# Reshaping a minibinder for an AraC/XylS-type protein

The target is a protein from Eisenbergiella tayi that contains an AraC/XylS-type helix-turn-helix domain. The sequence used here may be just one domain of the full protein.

Target sequence: MYIRFTHLTQIFVNPTPGASFLLKGLLLQILSALSDKNLYDNIPINIGTENEARLFDKISELIVAENGRITRSELSARLQYDGSYLNHIVKKYSGLNLFGYSSVICMKEAKRLLRETELSIAEVAEKLNFTNRTHFYKLFEKHCSMTPKQYRRSLGKV

Starting binder, 66 residues: MSDKLTEEELEEVRESTKGMSPEQAEVIYQAAKILKRDGGDPIPLVEFLKTPEGYKFKFALSLKFN

Structure prediction before any mutation:
């Protein structure tokens, strides 16, 4: 009985009606495995290093601080690490490559702004530093399966 | 019925949930209490959360709560 996390992030990037139950079920599977010492000792856990995890924390903190609007080159320069290595760490700890992870963070903030503010769609794109609104619309539709306008309209439904 | 975490266990849980929103951290805290209540040890949960798989789980939580 082994827990597989390889596609977990992809499920929640493109949510389905059952996504909440999948997360709760996964938590219960983790708790079940951890509560049985014989099962726990046989879980194939990919043990990263403390240095890798700390680096991922720094990467994540920077990406979040920039609302996902930071390039691989900029991240490489600020952390003084090779960009390919940073991408490897992000993929190892998130399941997404650097662009995918940054895009998810950006779209999470976009959804928050659409939900919690009265900013127009154009103002949301501008606040997230999109110089091309068409790029924002395409990225949003890719991640949310609807336009930003449709998303905001859907928030009025219970 | 002891779901009370020791001060040491609380510190470990708080450290492993650093950077999470209060709502997300609460999920982990409740998981640790369930393990404790069922006669288990919550420390293996903390060790799991330090692994790449644990990070992926925490990331999924952050997407669900936003």
């Amino acid at each position: 009985m082994y827990i597989r996390f390889t596609h977990l992030t992809q499920i929640f990037v493109n949510p389905t009606p059952g996504a909440s139950f999948l997360l709760k079920g996964l938590l219960l599977q983790i708790l079940s495995a951890l509560s049985d010492k014989n099962l726990y000792d046989n879980i194939p856990i990919n043990i990263g290093t403390e240095n890798e995890a700390r680096l991922f924390d720094k990467i994540s903190e920077l990406i979040v601080a920039e609302n996902g609007r930071i390039t691989r080159s900029e991240l490489s320069a600020r952390l003084q690490y090779d960009g390919s290595y940073l991408n490897h760490i992000v993929k190892k700890y998130s399941g997404l490559n650097l662009f995918g992870y940054s895009s998810v963070i950006c779209m999470k903030e976009a959804k928050r702004l659409l939900r919690e503010t009265e900013l127009s769609i154009a103002e949301v794109a501008e606040k997230l530093n999109f110089t091309n609104r068409t790029h924002f619309y395409k990225l949003f539709e890719k991640h949310c399966s609807m336009t930003p306008k449709q998303y905001r309209r859907s928030l009025g439904k219970v | 019925m002891s779901d009370k975490l020791t001060e040491e266990e609380l510190e470990e849980v708080r450290e492993s949930t650093k950077g999470m929103s209060p709502e997300q951290a609460e999920v982990i805290y409740q998981a640790a209490k369930i393990l404790k209540r069922d006669g288990g040890d919550p420390i293996p949960l903390v060790e799991f959360l330090k692994t790449p798989e644990g990070y992926k789980f925490k990331f999924a939580l952050s997407l669900k709560f936003n």

The site is mostly helical. It includes a hydrophobic stretch from target Leu23 to Leu34, the aromatic residues Phe5, Phe12, Phe56 and Tyr93, and charged ones such as Asp57 and Lys108. The binder meets it with its second, third and fourth helices.

Every structure here, and every gain, loss or tie, is a computational estimate rather than a measurement. Each trial mutates the binder and is compared with the parent sequence, meaning the best design up to that point.

## Trial 1: Ile34→Pro, Leu45→Phe, Asn66→Tyr

In this variant, the binder's predicted hold on the target is far weaker. In the parent, Ile34 touches target Leu31, Leu45 touches target Leu34, and Asn66 meets target Lys108. The variant has no reliable placement. Proline may disrupt the second helix, but its effect can't be separated from the others.

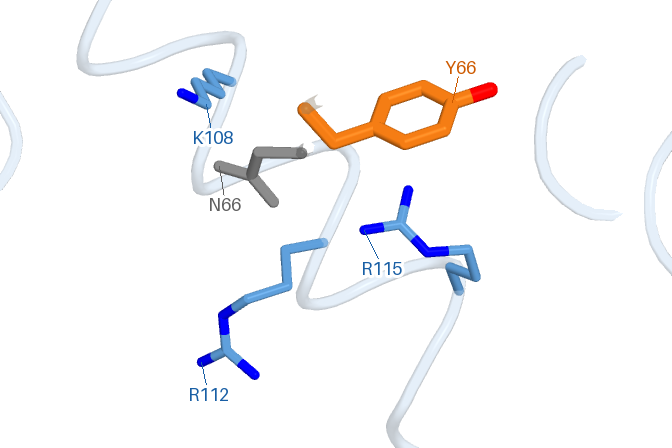
Asn66→Tyr with target Lys108, Arg112 and Arg115; in all close-ups the old side chain is gray, the new one orange and the target's residues blue. Only one of the repeated predictions is pictured each time, with dashes for its possible hydrogen bonds; the text counts only contacts that most of the models share.

## Trial 2: Leu45→Ala, Glu53→Asn, Leu63→Ala

This set underperforms the parent in the prediction. Ala45 trades target Leu34 for Leu31, and Asn53 keeps target Phe5 but loses Asn46. Leu63 lies against target Phe12, Val13 and Val104, whereas Ala63 only grazes Val104. Trimming two leucines probably costs hydrophobic burial.

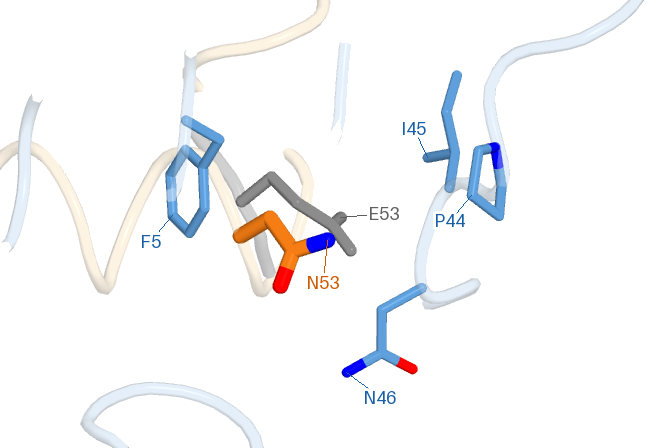
Glu53→Asn with target Phe5, Pro44, Ile45 and Asn46.

## Trial 3: Phe57→Tyr

Phe57→Tyr leaves the modelled binder about as sticky as before. The ring, on the fourth helix, stays against target Leu23, Leu26 and Leu27, exchanges Ile30 for Leu8, and gains a hydrogen bond to the Leu23 backbone. That bond may just offset the cost of putting a hydroxyl among leucines.

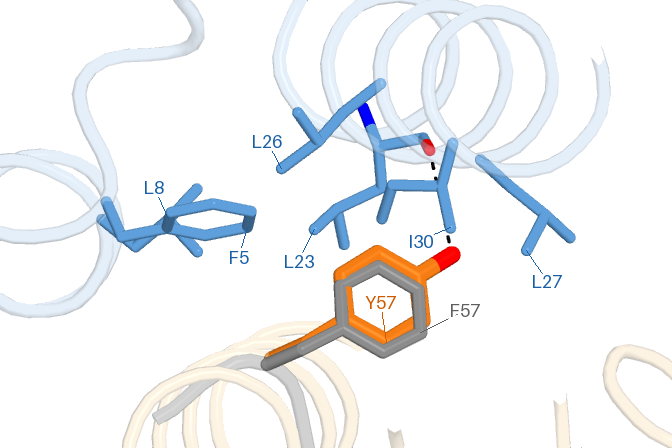
Phe57→Tyr with target Phe5, Leu8, Leu23, Leu26, Leu27 and Ile30.

## Trial 4: Ala31→Leu, Pro44→Ser, Ala60→Ile

With these mutations, predicted binding comes out stronger than the parent's. Binder Leu31 still meets the target's own Leu31, and Ser44 still meets target Tyr40. Ile60 keeps alanine's contacts with target Leu8 and Phe12 and adds Thr9. Larger hydrophobic side chains may fill the interface better, though no single mutation can take the credit. All three carry forward.

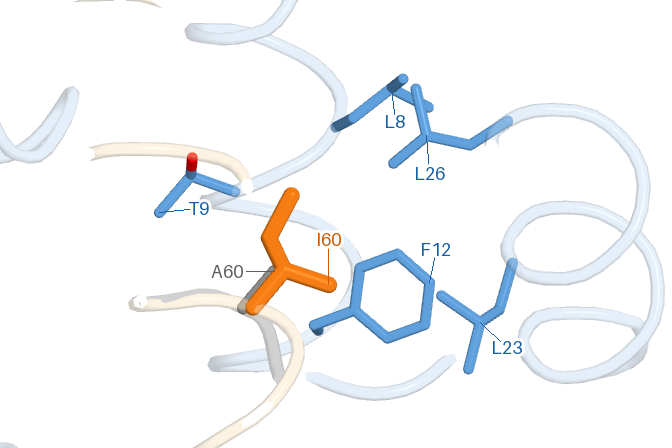
Ala60→Ile with target Leu8, Thr9, Phe12, Leu23 and Leu26.

## Trial 5: Ile34→His

Ile34→His makes for an essentially unchanged binder in the model. Histidine rests against target Leu31 as isoleucine does, suggesting that this second-helix position can accept a more polar side chain. The parent keeps Ile34.

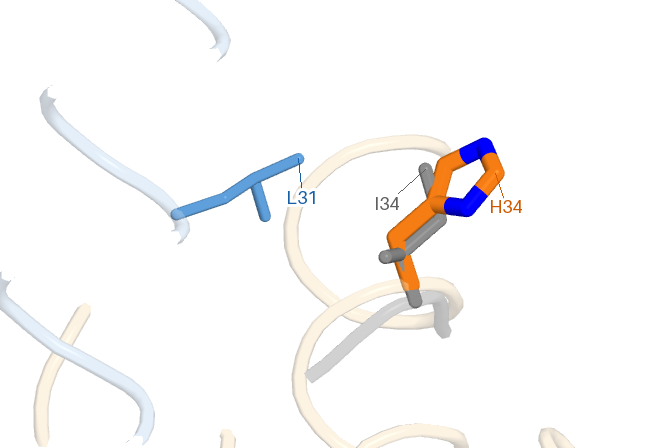
Ile34→His with target Leu31.

## Trial 6: Ile34→Gly, Pro52→Gly, Asn66→Glu

Predicted binding after these mutations is far weaker, and the model cannot settle on a complex. The parent's Ile34 touches target Leu31, its Pro52 sits against target Gly48, Lys92 and Tyr93, and its Asn66 skims target Lys108. The glycines remove contact surface and may also loosen their helices.

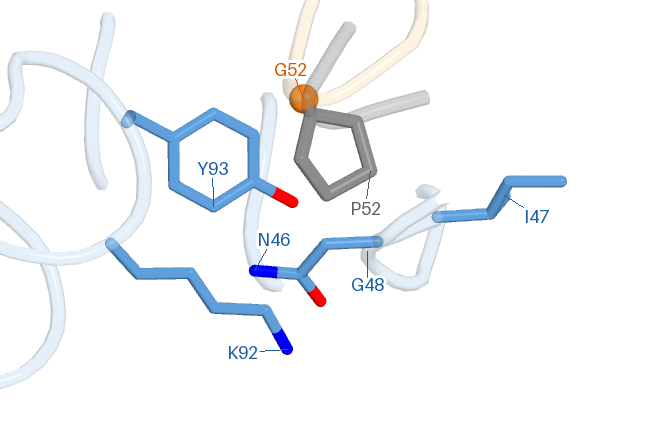
Pro52→Gly with target Asn46, Ile47, Gly48, Lys92 and Tyr93.

## Trial 7: Leu35→Trp, Glu53→Tyr, Ser62→Asp

Here the binder's computed grip is weaker. Trp35 keeps target Leu34 and Ser35 but loses Leu31, while position 53 moves from target Phe5 to Ile43. Asp62 turns a faint contact with target Lys108 into a salt bridge. Binder Ile34, Ser44 and Phe48 also lose contacts, so disturbed packing may outweigh the new charge pair.

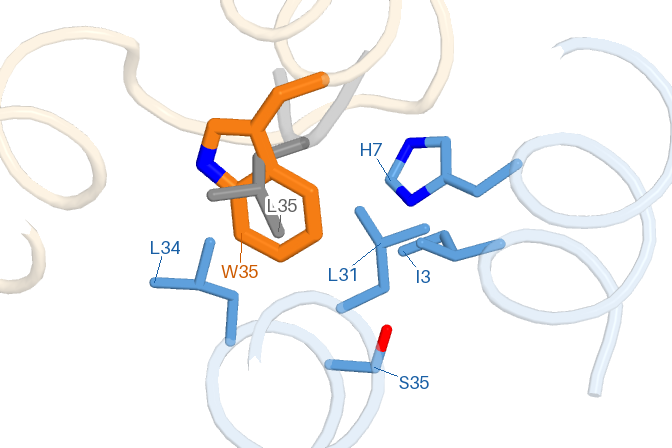
Leu35→Trp with target Ile3, His7, Leu31, Leu34 and Ser35.

## Trial 8: Leu61→Phe

This substitution falls short of the parent in the calculation. Phenylalanine presses against target Leu23, which leucine only brushes, but the binder shifts. Its Phe48 loses target Leu34, Leu63 loses target Val13, and Lys64 loses target Leu23. The ring seems to win its contact at the expense of the wider fit.

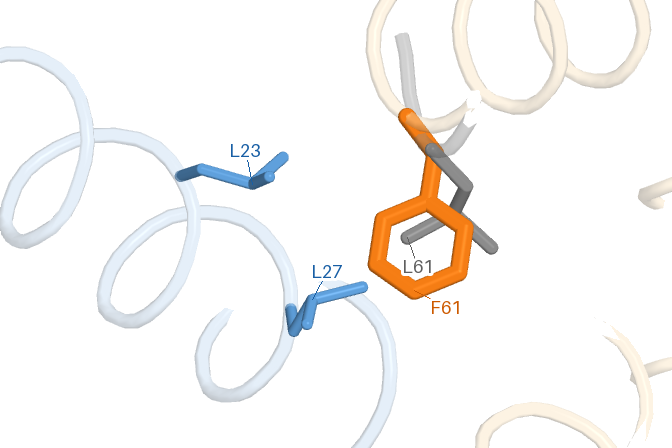
Leu61→Phe with target Leu23 and Leu27.

## Trial 9: Lys64→Tyr

Lys64→Tyr renders the binder stickier in the prediction. Near the end of the fourth helix, lysine touches only target Leu23, while tyrosine spreads across target Phe12, Ala19, Ser20 and Leu23. Nearby, Ile60 gains target Leu26 and Leu61 gains target Leu23. A broad ring plausibly suits this largely nonpolar patch better than a flexible, charged chain. Tyr64 joins the parent sequence.

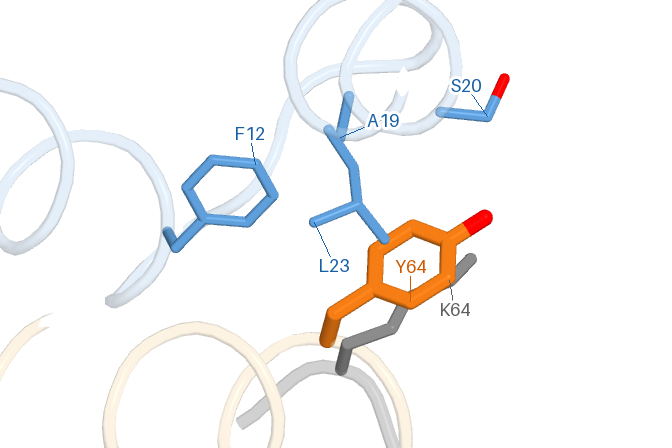
Lys64→Tyr with target Phe12, Ala19, Ser20 and Leu23.

## Trial 10: Asp38→Ile, Glu47→Arg, Lys56→Ile

With this trio, computed binding comes out about equal to the parent's. Ile38 makes a new contact with target Ser35, and Arg47 firms up those with target Tyr40 and Ile45. Ile56 loses lysine's hydrogen bond to target Thr6 but keeps the backbone bond to Tyr93. Gains and losses may cancel, and none of the three is kept.

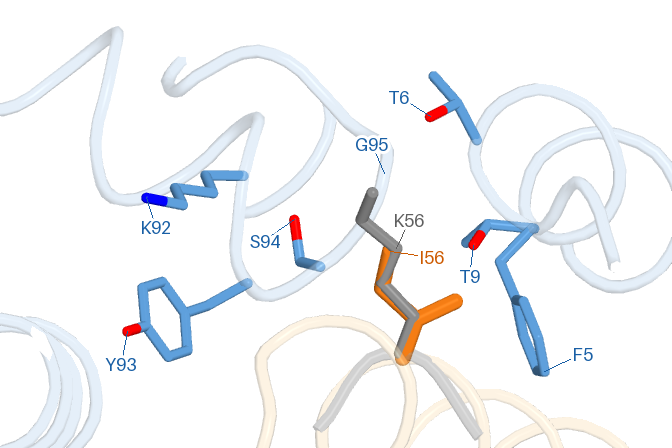
Lys56→Ile with target Phe5, Thr6, Thr9 and Lys92 through Gly95.

## Trial 11: Phe57→Tyr, Phe59→Lys, Ile60→Pro

These mutations make for a far worse predicted binder, with no dependable docked structure. All three positions face hydrophobic surface: Phe57 covers target Leu26, Leu27 and Ile30, Phe59 meets target Leu96, Tyr101 and Val104, and Ile60 meets target Leu8 and Phe12. A buried charge and a mid-helix proline are both plausible causes.

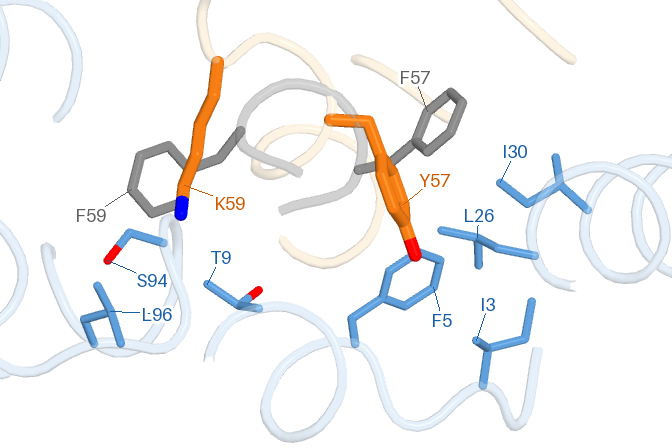
Phe57→Tyr and Phe59→Lys laid onto the parent's pose, with target Ile3, Phe5, Thr9, Leu26, Ile30, Ser94 and Leu96.

## Trial 12: Pro52→Asp, Glu53→Asp, Leu63→Met

Binding after this set is predicted to be far weaker. In the parent, Pro52 touches target Lys92 and Tyr93, Glu53 touches target Phe5, and Leu63 touches target Phe12 and Val13. The variant's placement is too uncertain for contacts to explain the drop.

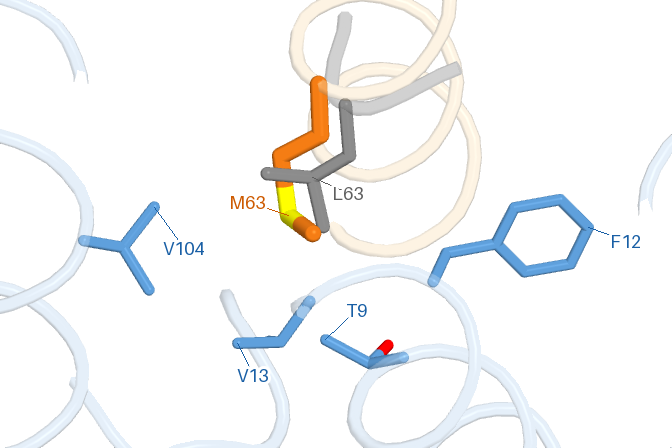
Leu63→Met laid onto the parent's pose, with target Thr9, Phe12, Val13 and Val104.

## Trial 13: Leu35→Thr, Leu63→Glu, Asn66→Gln

In this variant, the modelled hold is far weaker, and the binder changes position. Thr35 scarcely reaches leucine's partners, target Leu31 and Leu34. Glu63 gives up target Phe12 and Val13 for a salt bridge with Lys108, while Gln66 leaves target Lys108 and grazes Lys111. The charge pair apparently cannot replace the lost hydrophobic packing.

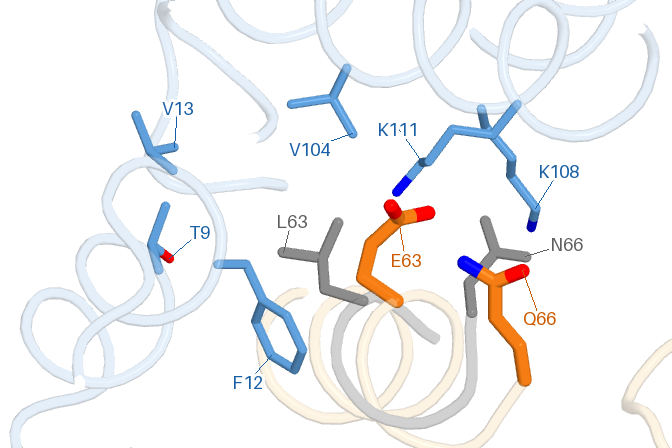
Leu63→Glu and Asn66→Gln with target Thr9, Phe12, Val13, Val104, Lys108 and Lys111.

## Trial 14: Ile34→Leu, Pro52→Leu, Asn66→Asp

This combination trails the parent by a wide margin in the prediction. It alters the residues facing target Leu31, Lys92, Tyr93 and Lys108, and yields no trustworthy complex. Since position 34 tolerates histidine, suspicion falls more on the other two mutations, particularly the loss of the rigid proline at the start of the fourth helix. Neither is tested alone.

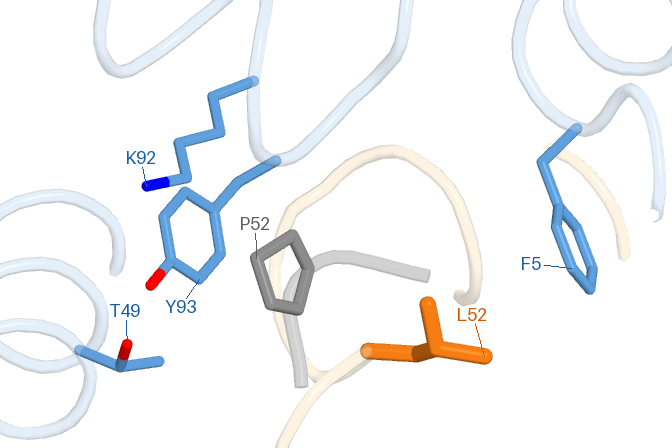
Pro52→Leu laid onto the parent's pose, with target Phe5, Thr49, Lys92 and Tyr93.

## Trial 15: Tyr55→Phe

Tyr55→Phe renders the modelled binder far less sticky. The ring still lies against target Ala53, Phe56 and Tyr93, but without its hydroxyl it loses the hydrogen bond and contact with target Asp57. So little else changes that this bond looks like a key anchor for the fourth helix.

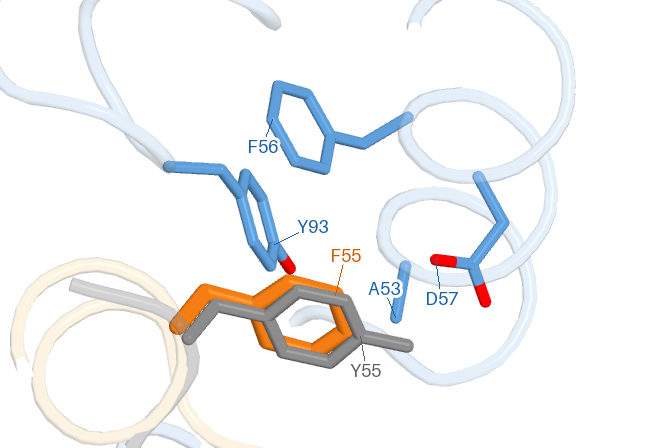
Tyr55→Phe with target Ala53, Phe56, Asp57 and Tyr93.

## Trial 16: Phe57→Tyr

With Phe57→Tyr on the current parent, predicted binding comes out weaker. Tyrosine keeps target Leu26 and Ile30, loses Phe5 and Leu27, and lacks the backbone hydrogen bond it made in trial 3, where it was neutral. The parent has since gained Ile60 and Tyr64 on the same helix, which may leave the hydroxyl less room to find a partner.

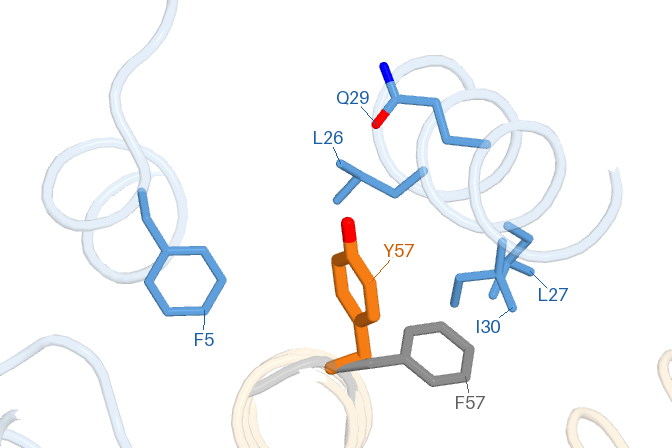
Phe57→Tyr with target Phe5, Leu26, Leu27, Gln29 and Ile30.

## Trial 17: Leu31→Tyr

Leu31→Tyr makes for a worse binder in the calculation. Tyrosine meets target Leu27 and Leu31 just as leucine does, but binder Ile34 loses target Leu31 and Tyr64 loses target Ala19. The ring may be too bulky for this part of the second helix.

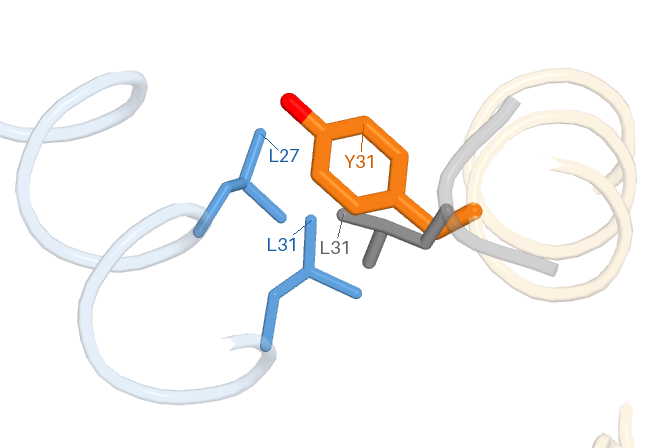
Binder Leu31→Tyr with target Leu27 and Leu31.

## Trial 18: Lys56→Arg

Computed binding after Lys56→Arg is about the same. Arginine swaps the hydrogen bond to target Thr6 for one to the Lys92 backbone. It retains contacts with target Phe5, Ser94 and Gly95 and the backbone bond to Tyr93, which may matter more than the tip of the side chain. Lys56 stays.

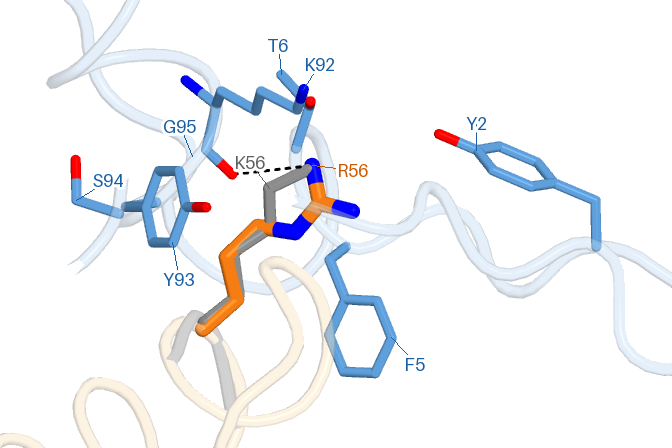
Lys56→Arg with target Tyr2, Phe5, Thr6 and Lys92 through Gly95.

## Trial 19: Leu31→Phe, Lys56→Asn, Phe59→Val

In this variant, the predicted hold is far weaker, and no convincing bound arrangement emerges. Phe31 brings a ring to the spot facing target Leu27 and Leu31, and Asn56 shortens the side chain that reaches target Thr6. Valine is probably too small to span Phe59's partners, target Thr9, Ser94, Leu96, Tyr101 and Val104. Any of these could contribute.

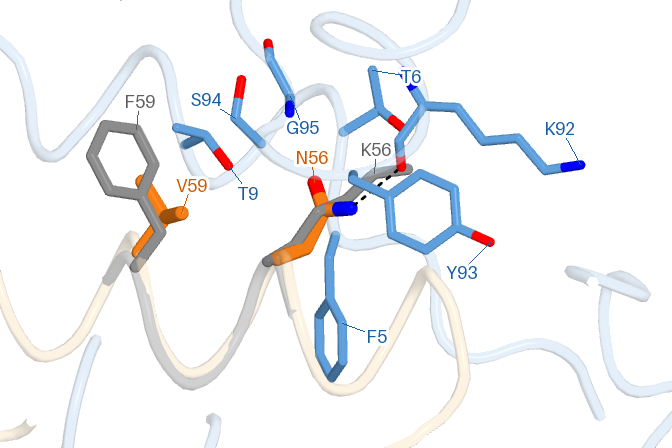
Lys56→Asn and Phe59→Val laid onto the parent's pose, with target Phe5, Thr6, Thr9 and Lys92 through Gly95.

## The resulting design

The best design is the one from trial 9, carrying Ala31→Leu, Pro44→Ser, Ala60→Ile and Lys64→Tyr. It is predicted to bind far better than the starting binder, with a confidently modelled interface.

Final sequence: MSDKLTEEELEEVRESTKGMSPEQAEVIYQLAKILKRDGGDPISLVEFLKTPEGYKFKFILSLYFN

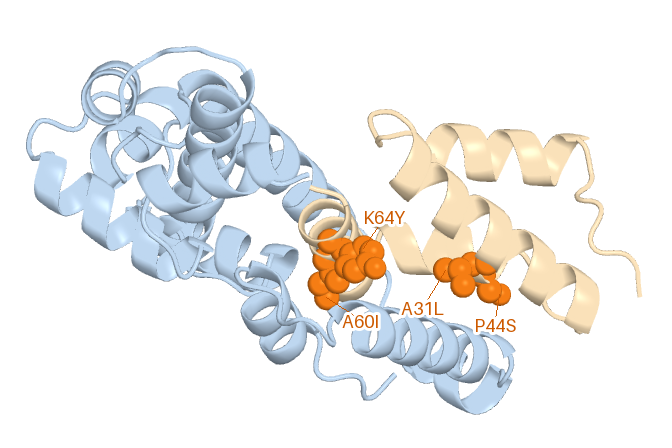
The whole final complex, with the target pale blue, the binder pale orange and side chains that differ from the start as orange spheres.

## What this target wants

The predictions favor a fourth helix with a broad hydrophobic face and a precise polar anchor. The clearest single-mutation evidence supports Tyr55, whose hydroxyl bonds to target Asp57, and Tyr64, whose ring covers the patch between target Phe12 and Leu23. Between them, Phe57 is safer than tyrosine, and leucine fits position 61 better than phenylalanine. Pro52, Phe59, Ile60 and Leu63 also look worth keeping, though that evidence comes from combined mutations.

On the second and third helices, the models favor medium-sized aliphatic side chains, with binder Leu31, Leu35 and Leu45 facing the target's leucines alongside binder Phe48. There is some freedom at position 34, which accepts histidine, and at 56, which accepts arginine or, in combination, isoleucine.

The predictions argue against extra aromatic bulk at binder positions 31 and 61 and, less directly, against proline or glycine within the contact helices. They also discourage giving up hydrophobic contacts for a salt bridge to target Lys108.